Q: A tyrosine on one helix of the target, a hemerythrin-like domain-containing protein from Pseudomonadota, lies against the CDR3 loop of a nanobody.

The target sequence: MAMNKSHAPAAQKGVLGMLIDDHREAQRLFKEFKSAKDPARQEEIVRHACTALTAHTKIEEEHFYPFLRDADADAFGSLLDEATVEHASAKDLIAQLEAMKPADDLYEAHFTVLGEYTNHHIKEEEDELFPKVIDKAIDLRGLEKPMEDTRREAMSAKASA

The starting nanobody: QVQLQESGGGLVQAGGSLRLSCKASGITFNIKIATWYRQAPGKERELVALIISGYGAGTVDSVKGRFTISRDNVQNTVYLEMNNLKPEDTAVYYCNAMFEGRWVSYWGQGTQVTVSS

The predicted pose of the binder on its target:
Amino acid sequence: MAMNKSHAPAAQKGVLGMLIDDHREAQRLFKEFKSAKDPARQEEIVRHACTALTAHTKIEEEHFYPFLRDADADAFGSLLDEATVEHASAKDLIAQLEAMKPADDLYEAHFTVLGEYTNHHIKEEEDELFPKVIDKAIDLRGLEKPMEDTRREAMSAKASA
Amino acid sequence: QVQLQESGGGLVQAGGSLRLSCKASGITFNIKIATWYRQAPGKERELVALIISGYGAGTVDSVKGRFTISRDNVQNTVYLEMNNLKPEDTAVYYCNAMFEGRWVSYWGQGTQVTVSS
């Protein structure tokens, strides 16, 4: 089940809410793609999703995951290792899509696979990782600013490339 | 542990052909997506070809009509057939694979292809 950010305690709500918002935007883009018929619109959705997912994985790998590992490696280590290798798979799929065009026969199929992998990753985080962060009462408030700053920079860098 | 091993590279004359193999071990072979990349010296790694289970195979424009990706589930192998090779095809070729039931990708170590004029 998808996690509802409104139920997170105050110490985790800002960061987990930010991450869940990213998850819902990605899911919205995958859903919108299914009904898009125009190649220009399809490409716009794919580029948006790839940019958003790249920024999302960056804020997790640079701030969120290291913070959790430092806080309690025994509690989080295995989940973070799994999440990190799933990020590597997503990065490979994104790079493949960025090298493709809507006219390529496999463009739609490839984005569908990215969606499958992304939804699996989202489910693992929302069903396993995030609840454990809350259960362990990890205070995430100090990460809010750094994570937002990094996301903003990552979104700007992809847009200018 | 899962391993991908590329083979079949070598030195070939322009206009010639090579068949690269990417053999998987340590996993029940069930390809979701497999991809060939290449990297020339001083260049970024670039996509060459991919195959997606249930959908088919494709290549980038620069090798279209010359390269074909395929797979053999019995041999646990993904192939890249390269015909009418050109000096600009010279690179280290890498395979990447994602398997059903696994949510990660795997990389091989690469195999050198050198096309002389």
């Amino acid at each position: 089940m998808a996690m509802n950010k409104s139920h997170a305690p105050a110490a985790q709500k800002g960061v987990l809410g930010m991450l869940i918002d990213d998850h819902r935007e990605a899911q919205r883009l995958f859903k919108e793609f299914k009904s898009a018929k125009d190649p220009a619109r399809q490409e716009e959705i794919v580029r948006h999703a790839c940019t958003a997912l790249t920024a999302h994985t960056k804020i997790e790998e640079e701030h969120f995951y290291p913070f959790l590992r430092d806080a309690d490696a025994d509690a989080f280590g295995s989940l973070l290792d799994e999440a990190t290798v799933e990020h590597a798979s997503a990065k490979d799929l994104i790079a493949q899509l960025e090298a493709m065009k809507p006219a390529d026969d496999l463009y739609e199929a490839h984005f569908t696979v990215l969606g499958e992998y992304t939804n699996h990753h989202i489910k693992e985080e929302e069903d396993e990782l995030f609840p454990k962060v809350i259960d362990k009462a990890i205070d995430l408030r100090g990460l809010e600013k750094p994570m937002e700053d990094t996301r903003r920079e990552a979104m700007s860098a992809k847009a200018s490339a | 542990q899962v391993q991908l091993q590329e083979s079949g590279g070598g030195l070939v004359q322009a206009g010639g052909s090579l068949r690269l193999s990417c053999k998987a071990s340590g996993i029940t072979f069930n390809i979701k997506i497999a991809t060939w990349y290449r990297q020339a010296p001083g260049k970024e790694r670039e996509l060459v070809a991919l195959i997606i289970s249930g959908y088919g195979a494709g290549t980038v424009d620069s090798v279209k009509g010359r390269f074909t990706i395929s797979r053999d589930n019995v041999q646990n192998t993904v192939y890249l057939e390269m015909n009418n090779l050109k000096p600009e095809d010279t690179a280290v070729y890498y395979c990447n694979a994602m398997f059903e039931g696994r949510w990660v990708s795997y990389w091989g170590q690469g195999t050198q292809v050198t096309v002389s004029s």

How should I read what follows?

A: Every structure and binding effect here is computed, not measured. Numbering runs sequentially along each chain, not by an antibody scheme. Each round mutates the incumbent, the best nanobody so far.

Q: Rank L50Y+G58P+S105D against the starting design. In CDR2, Leu50 rests on target Met100 and Leu106, and Gly58 grazes Leu106. In CDR3, Ser105 hydrogen-bonds to target Ser89 and Asp92.

A: The starting design is predicted to bind far more strongly, and the variant has no reliable pose. Tyrosine may crowd the hydrophobic patch, proline may strain the loop, or aspartate may repel target Asp92.

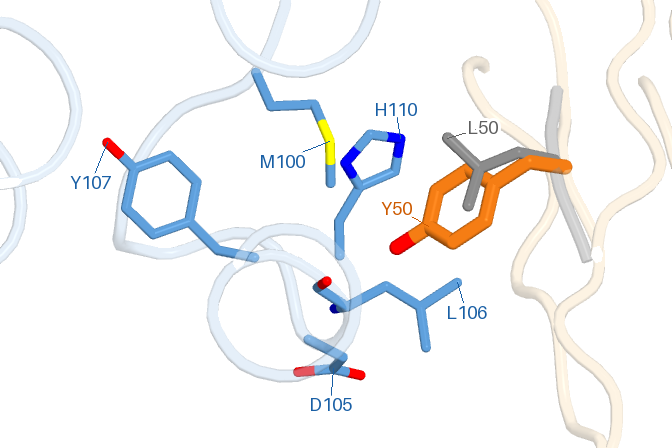
L50Y laid onto the earlier pose near target Met100, Leu106 and His110, with the old side chain gray, the new orange and target residues blue. Each close-up shows one of several predicted models, with close polar atoms joined by dashes; the description keeps to bonds found in a majority of the models.

Q: Does K32R+V104T gain or lose affinity? Lys32 in CDR1 touches target Val113 and forms a salt bridge with Glu116. Val104 in CDR3 touches target Val85, its backbone bonding to Ser89.

A: Neither; predicted affinity is about unchanged, so the incumbent stays. Arg32 keeps the salt bridge and Thr104 still meets target Val85, though the Val113 contact and backbone bond go. Conserving charge and shape apparently suffices.

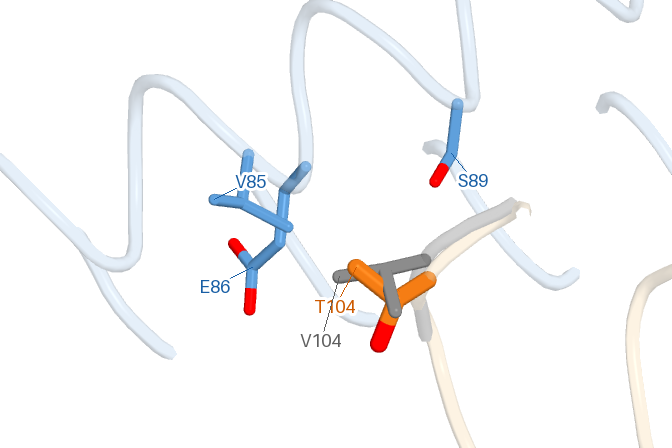
V104T beside target Val85, Glu86 and Ser89.

Q: Suppose L50I alone replaces the leucine on target Met100 and Leu106. Is that an upgrade?

A: No, a predicted downgrade. Ile50 meets target His110 instead of those two. Isoleucine branches closer to the backbone and, in this setting, seems to cover the hydrophobic patch less well.

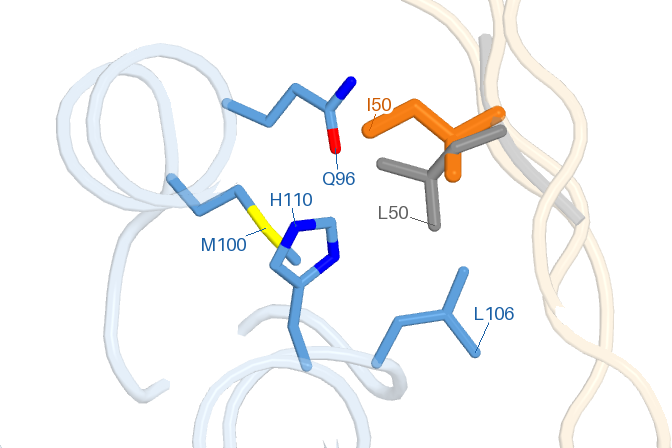
L50I among target Gln96, Met100, Leu106 and His110.

Q: Is the binder improved by K32R+L50I, changing both the lysine paired with target Glu116 and that same leucine?

A: It appears not; predicted binding worsens. Arg32 holds the salt bridge, and Ile50 touches target Leu106 but misses Met100. Both isoleucine variants so far lose that methionine, a plausible cause.

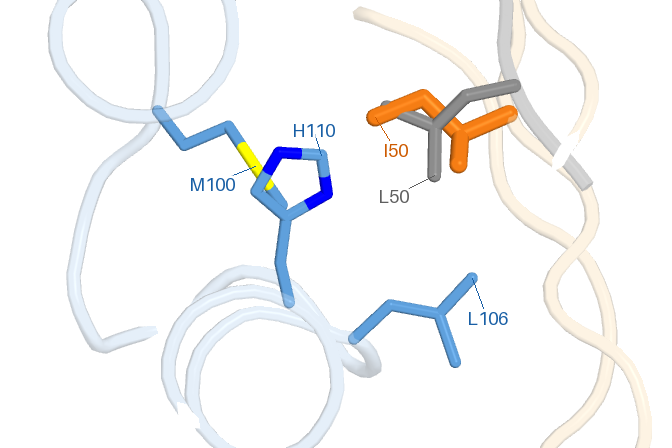
L50I with target Met100, Leu106 and His110.

Q: Is the effect of I52V+W103F positive, negative or null? Ile52 in CDR2 sits against target Leu106, Ala109 and His110. Trp103 in CDR3 lies on target Tyr117 and His120, its backbone bonded to Ser89.

A: Negative, by prediction. Phe103 preserves the tryptophan's contacts, but Val52 only skims target Leu106 and Val113. Elsewhere, binder Leu47 leaves target Ala99, and binder Asn96 and Trp107 lose hydrogen bonds to Asp92. The shorter valine may loosen the fit, though it is not tested alone.

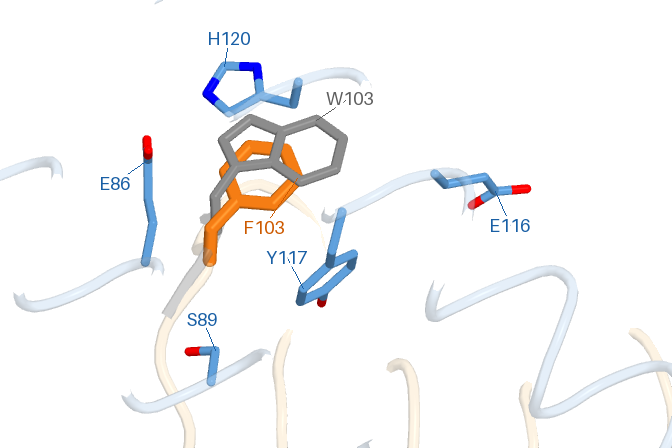
W103F near target Ser89, Tyr117 and His120.

Q: Which binds more strongly, the incumbent or W103F+V104A? These CDR3 neighbours cover target Tyr117 and His120, and Val85, respectively.

A: The variant is predicted to be stronger and becomes the incumbent. Phe103 keeps the aromatic packing, while Ala104 makes only glancing contact and binder Ser105 loses its backbone bond to target Ser89. These contacts do not explain the gain, and neither mutation can be credited alone.

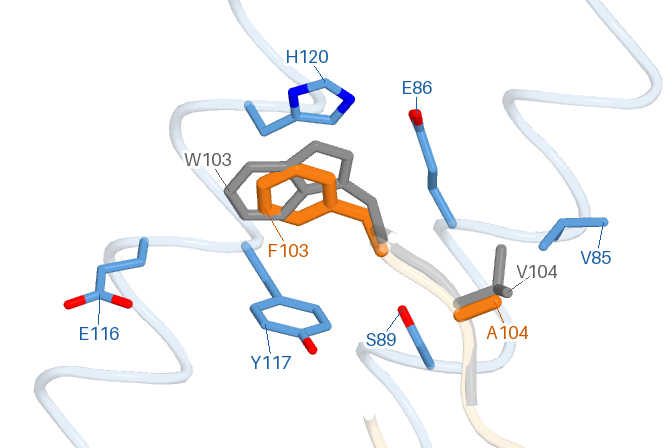
W103F and V104A near target Val85, Ser89, Tyr117 and His120.

Q: Tell me whether L50G+N96G+R102Y gains or loses affinity. Leu50 covers target Met100 and Leu106. In CDR3, Asn96 now just brushes target Asp92 and Gln96, and Arg102's backbone bonds to Tyr117.

A: It loses a great deal of predicted affinity. Gly50 hardly reaches target Leu106, Gly96 and Tyr102 make no lasting contact, and binder Thr35 loses its bond to target Gln96. Binder Tyr37 gains packing on Gln96 and binder Lys64 a salt bridge to target Asp105, but these probably cannot offset the stripped side chains.

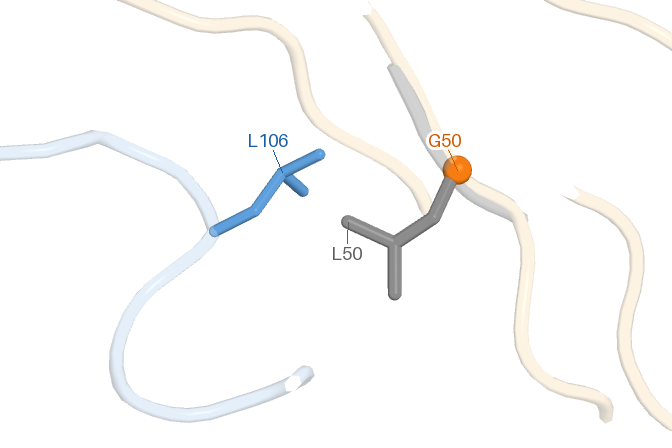
L50G near target Leu106, with the old binder laid onto the new pose.

Q: Would T35M+Y55W+A57S be an upgrade? Thr35 in CDR1 hydrogen-bonds to target Gln96. In CDR2, Tyr55 leans on target Ala109 and Ala57 grazes Leu106.

A: No, a large predicted downgrade, and the pose shifts. Met35 meets target Val113, Trp55 stays on Ala109, and Ser57 has no stable partner. Binder Ile52 slides from target Leu106 and His110 to Val113. Added bulk and the lost hydrogen bond may unseat the nanobody.

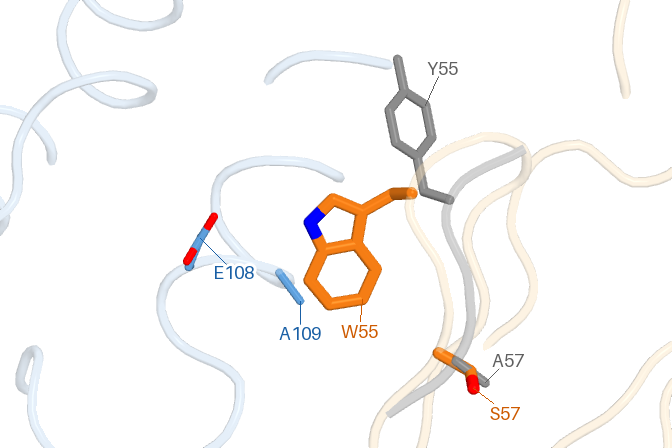
Y55W and A57S near target Glu108 and Ala109, with the old binder laid onto the new pose.

Q: Does I33V+T35D improve the binder? In CDR1, Ile33 touches target Val113, and Thr35 bonds to target Gln96.

A: It appears not; predicted binding is far worse, with no dependable pose. Burying an aspartate's charge could be costly, and valine may leave a gap.

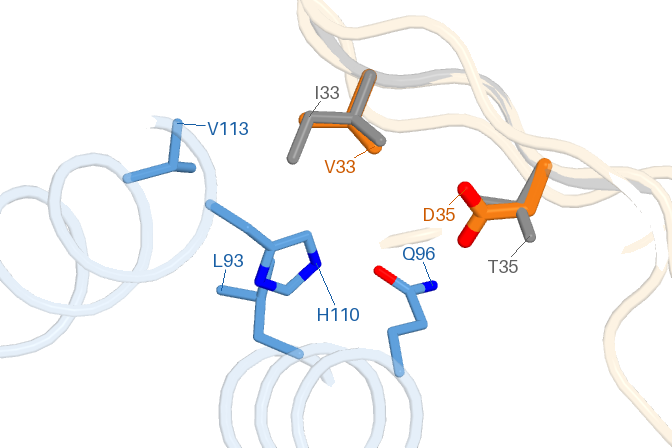
I33V and T35D laid onto the earlier pose near target Leu93, Gln96, His110 and Val113.

Q: What is the effect of I33T+Y55Q, at the residues touching target Val113 and Ala109?

A: Strongly negative in the prediction, and the pose is uncertain. Both mutations put polar groups against nonpolar target side chains. Threonine may be the poorer match, but the two are not separated.

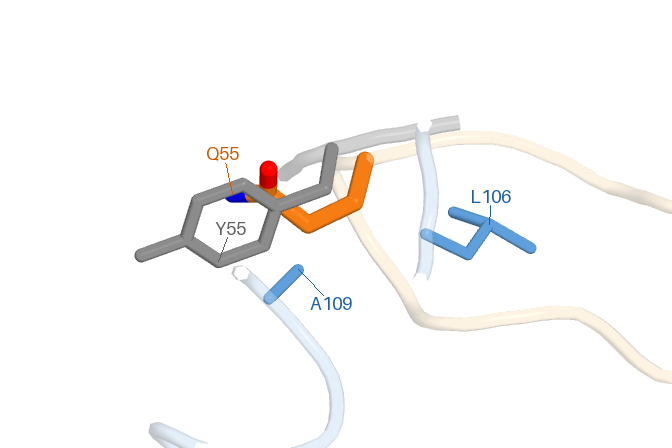
Y55Q beside target Leu106 and Ala109.

Q: Rank S105L against the incumbent, whose Ser105 nestles against target Ser89 and hydrogen-bonds to Asp92.

A: The incumbent is predicted to bind far more strongly, and the variant finds no convincing pose. Leucine is bulkier and cannot donate that hydrogen bond. Together with the earlier aspartate variant, this suggests a need for a small hydroxyl side chain.

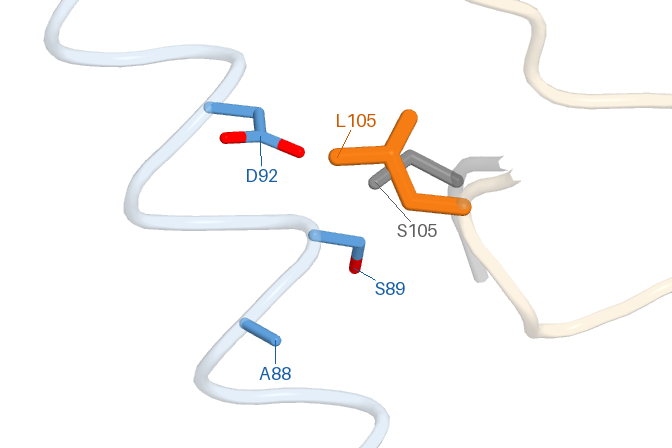
S105L laid onto the earlier pose near target Ala88, Ser89 and Asp92.

Q: Does I33L, at the isoleucine on target Val113, gain or lose affinity?

A: It gains predicted affinity and is carried forward. Leu33 still touches target Val113, while binder Phe103 loses its backbone bond to Ser89. The contacts leave the gain unexplained, though leucine's shape may fit better.

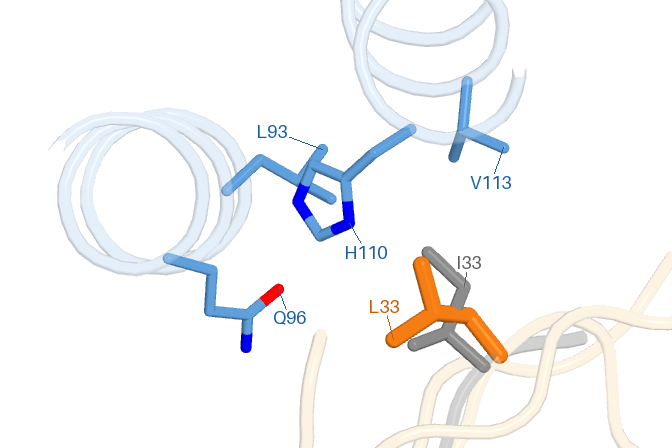
I33L among target Leu93, Gln96, His110 and Val113.

Q: Suppose L50F replaces the leucine on target Met100 and Leu106. An upgrade?

A: No, a large predicted downgrade, without a trustworthy pose. Phenylalanine is hydrophobic too, so shape is the likely problem. A rigid ring may not fit, which also agrees with the earlier tyrosine variant.

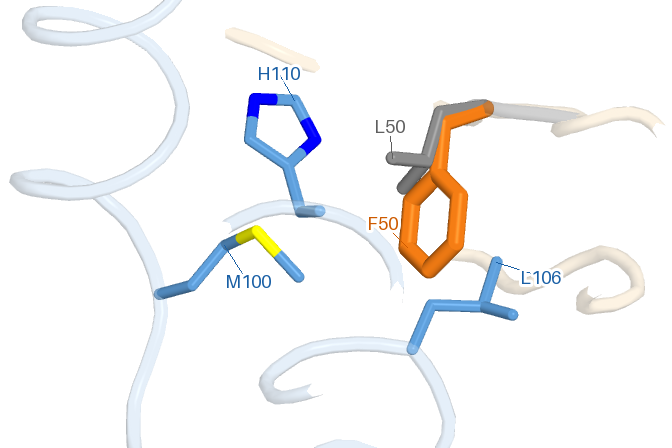
L50F laid onto the earlier pose near target Met100, Leu106 and His110.

Q: Is the binder improved by L33Y+Y55F+R102H? Leu33 touches target Val113, Tyr55 touches Ala109, and Arg102's backbone bonds to Tyr117.

A: It appears not; predicted binding falls sharply and no pose is credible. A tyrosine could overfill position 33, though the other mutations may contribute.

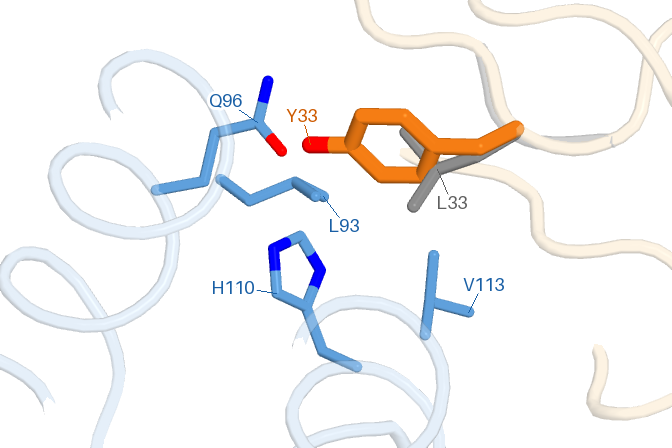
L33Y laid onto the earlier pose near target Leu93, Gln96, His110 and Val113.

Q: Is F29S+L50I+Y55E positive, negative or null? Phe29 in CDR1 has no persistent target contact, Leu50 covers target Met100 and Leu106, and Tyr55 meets Ala109.

A: Positive in the prediction, making it the incumbent. Ser29 stays clear of the target, and Glu55 still packs against Ala109. Ile50 now reaches target Met100, Leu106 and His110 together, unlike in earlier rounds. Its changed surroundings may permit that fuller fit, but no single mutation earns the credit.

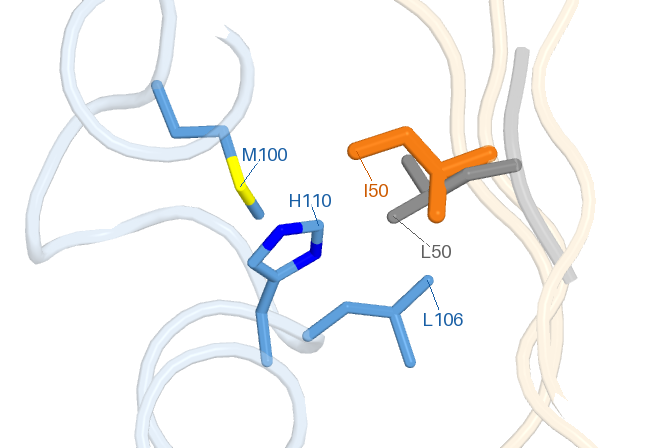
L50I with target Met100, Leu106 and His110.

Q: Which design is best overall?

A: This one, carrying F29S+I33L+L50I+Y55E+W103F+V104A. It has a confidently modelled interface and is predicted to bind far better than the start.

Its sequence: QVQLQESGGGLVQAGGSLRLSCKASGITSNIKLATWYRQAPGKERELVAIIISGEGAGTVDSVKGRFTISRDNVQNTVYLEMNNLKPEDTAVYYCNAMFEGRFASYWGQGTQVTVSS

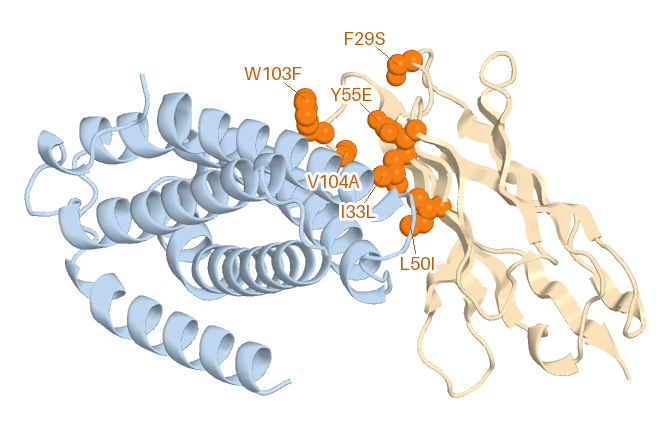
The final complex, target pale blue and binder pale orange, with side chains that differ from the start as orange spheres.

Q: What does this target want from a binder?

A: The predictions favor aliphatic side chains on the patch formed by target Met100, Leu106, Ala109, His110 and Val113. That means binder Leu33, Ile52, and leucine or, depending on context, isoleucine at 50. Binder Met98 and an aromatic at 103 cover target Tyr117 and its neighbours Leu93 and His120.

They also favor keeping the polar partners: binder Thr35 and Tyr37 for target Gln96, binder Asn96, Ser105 and Trp107 for target Asp92, and a positive charge at 32 for target Glu116. Binder Asp61 pairs with target Lys101, and position 55 need not be aromatic.

The clearest things to avoid are a ring at binder position 50 and a bulky hydrophobe at 105. Glycine at 50, aspartate at 105, replacing Thr35, shortening Ile52, and small or aromatic residues at 33 also look unfavorable, though only on the evidence of combined mutations.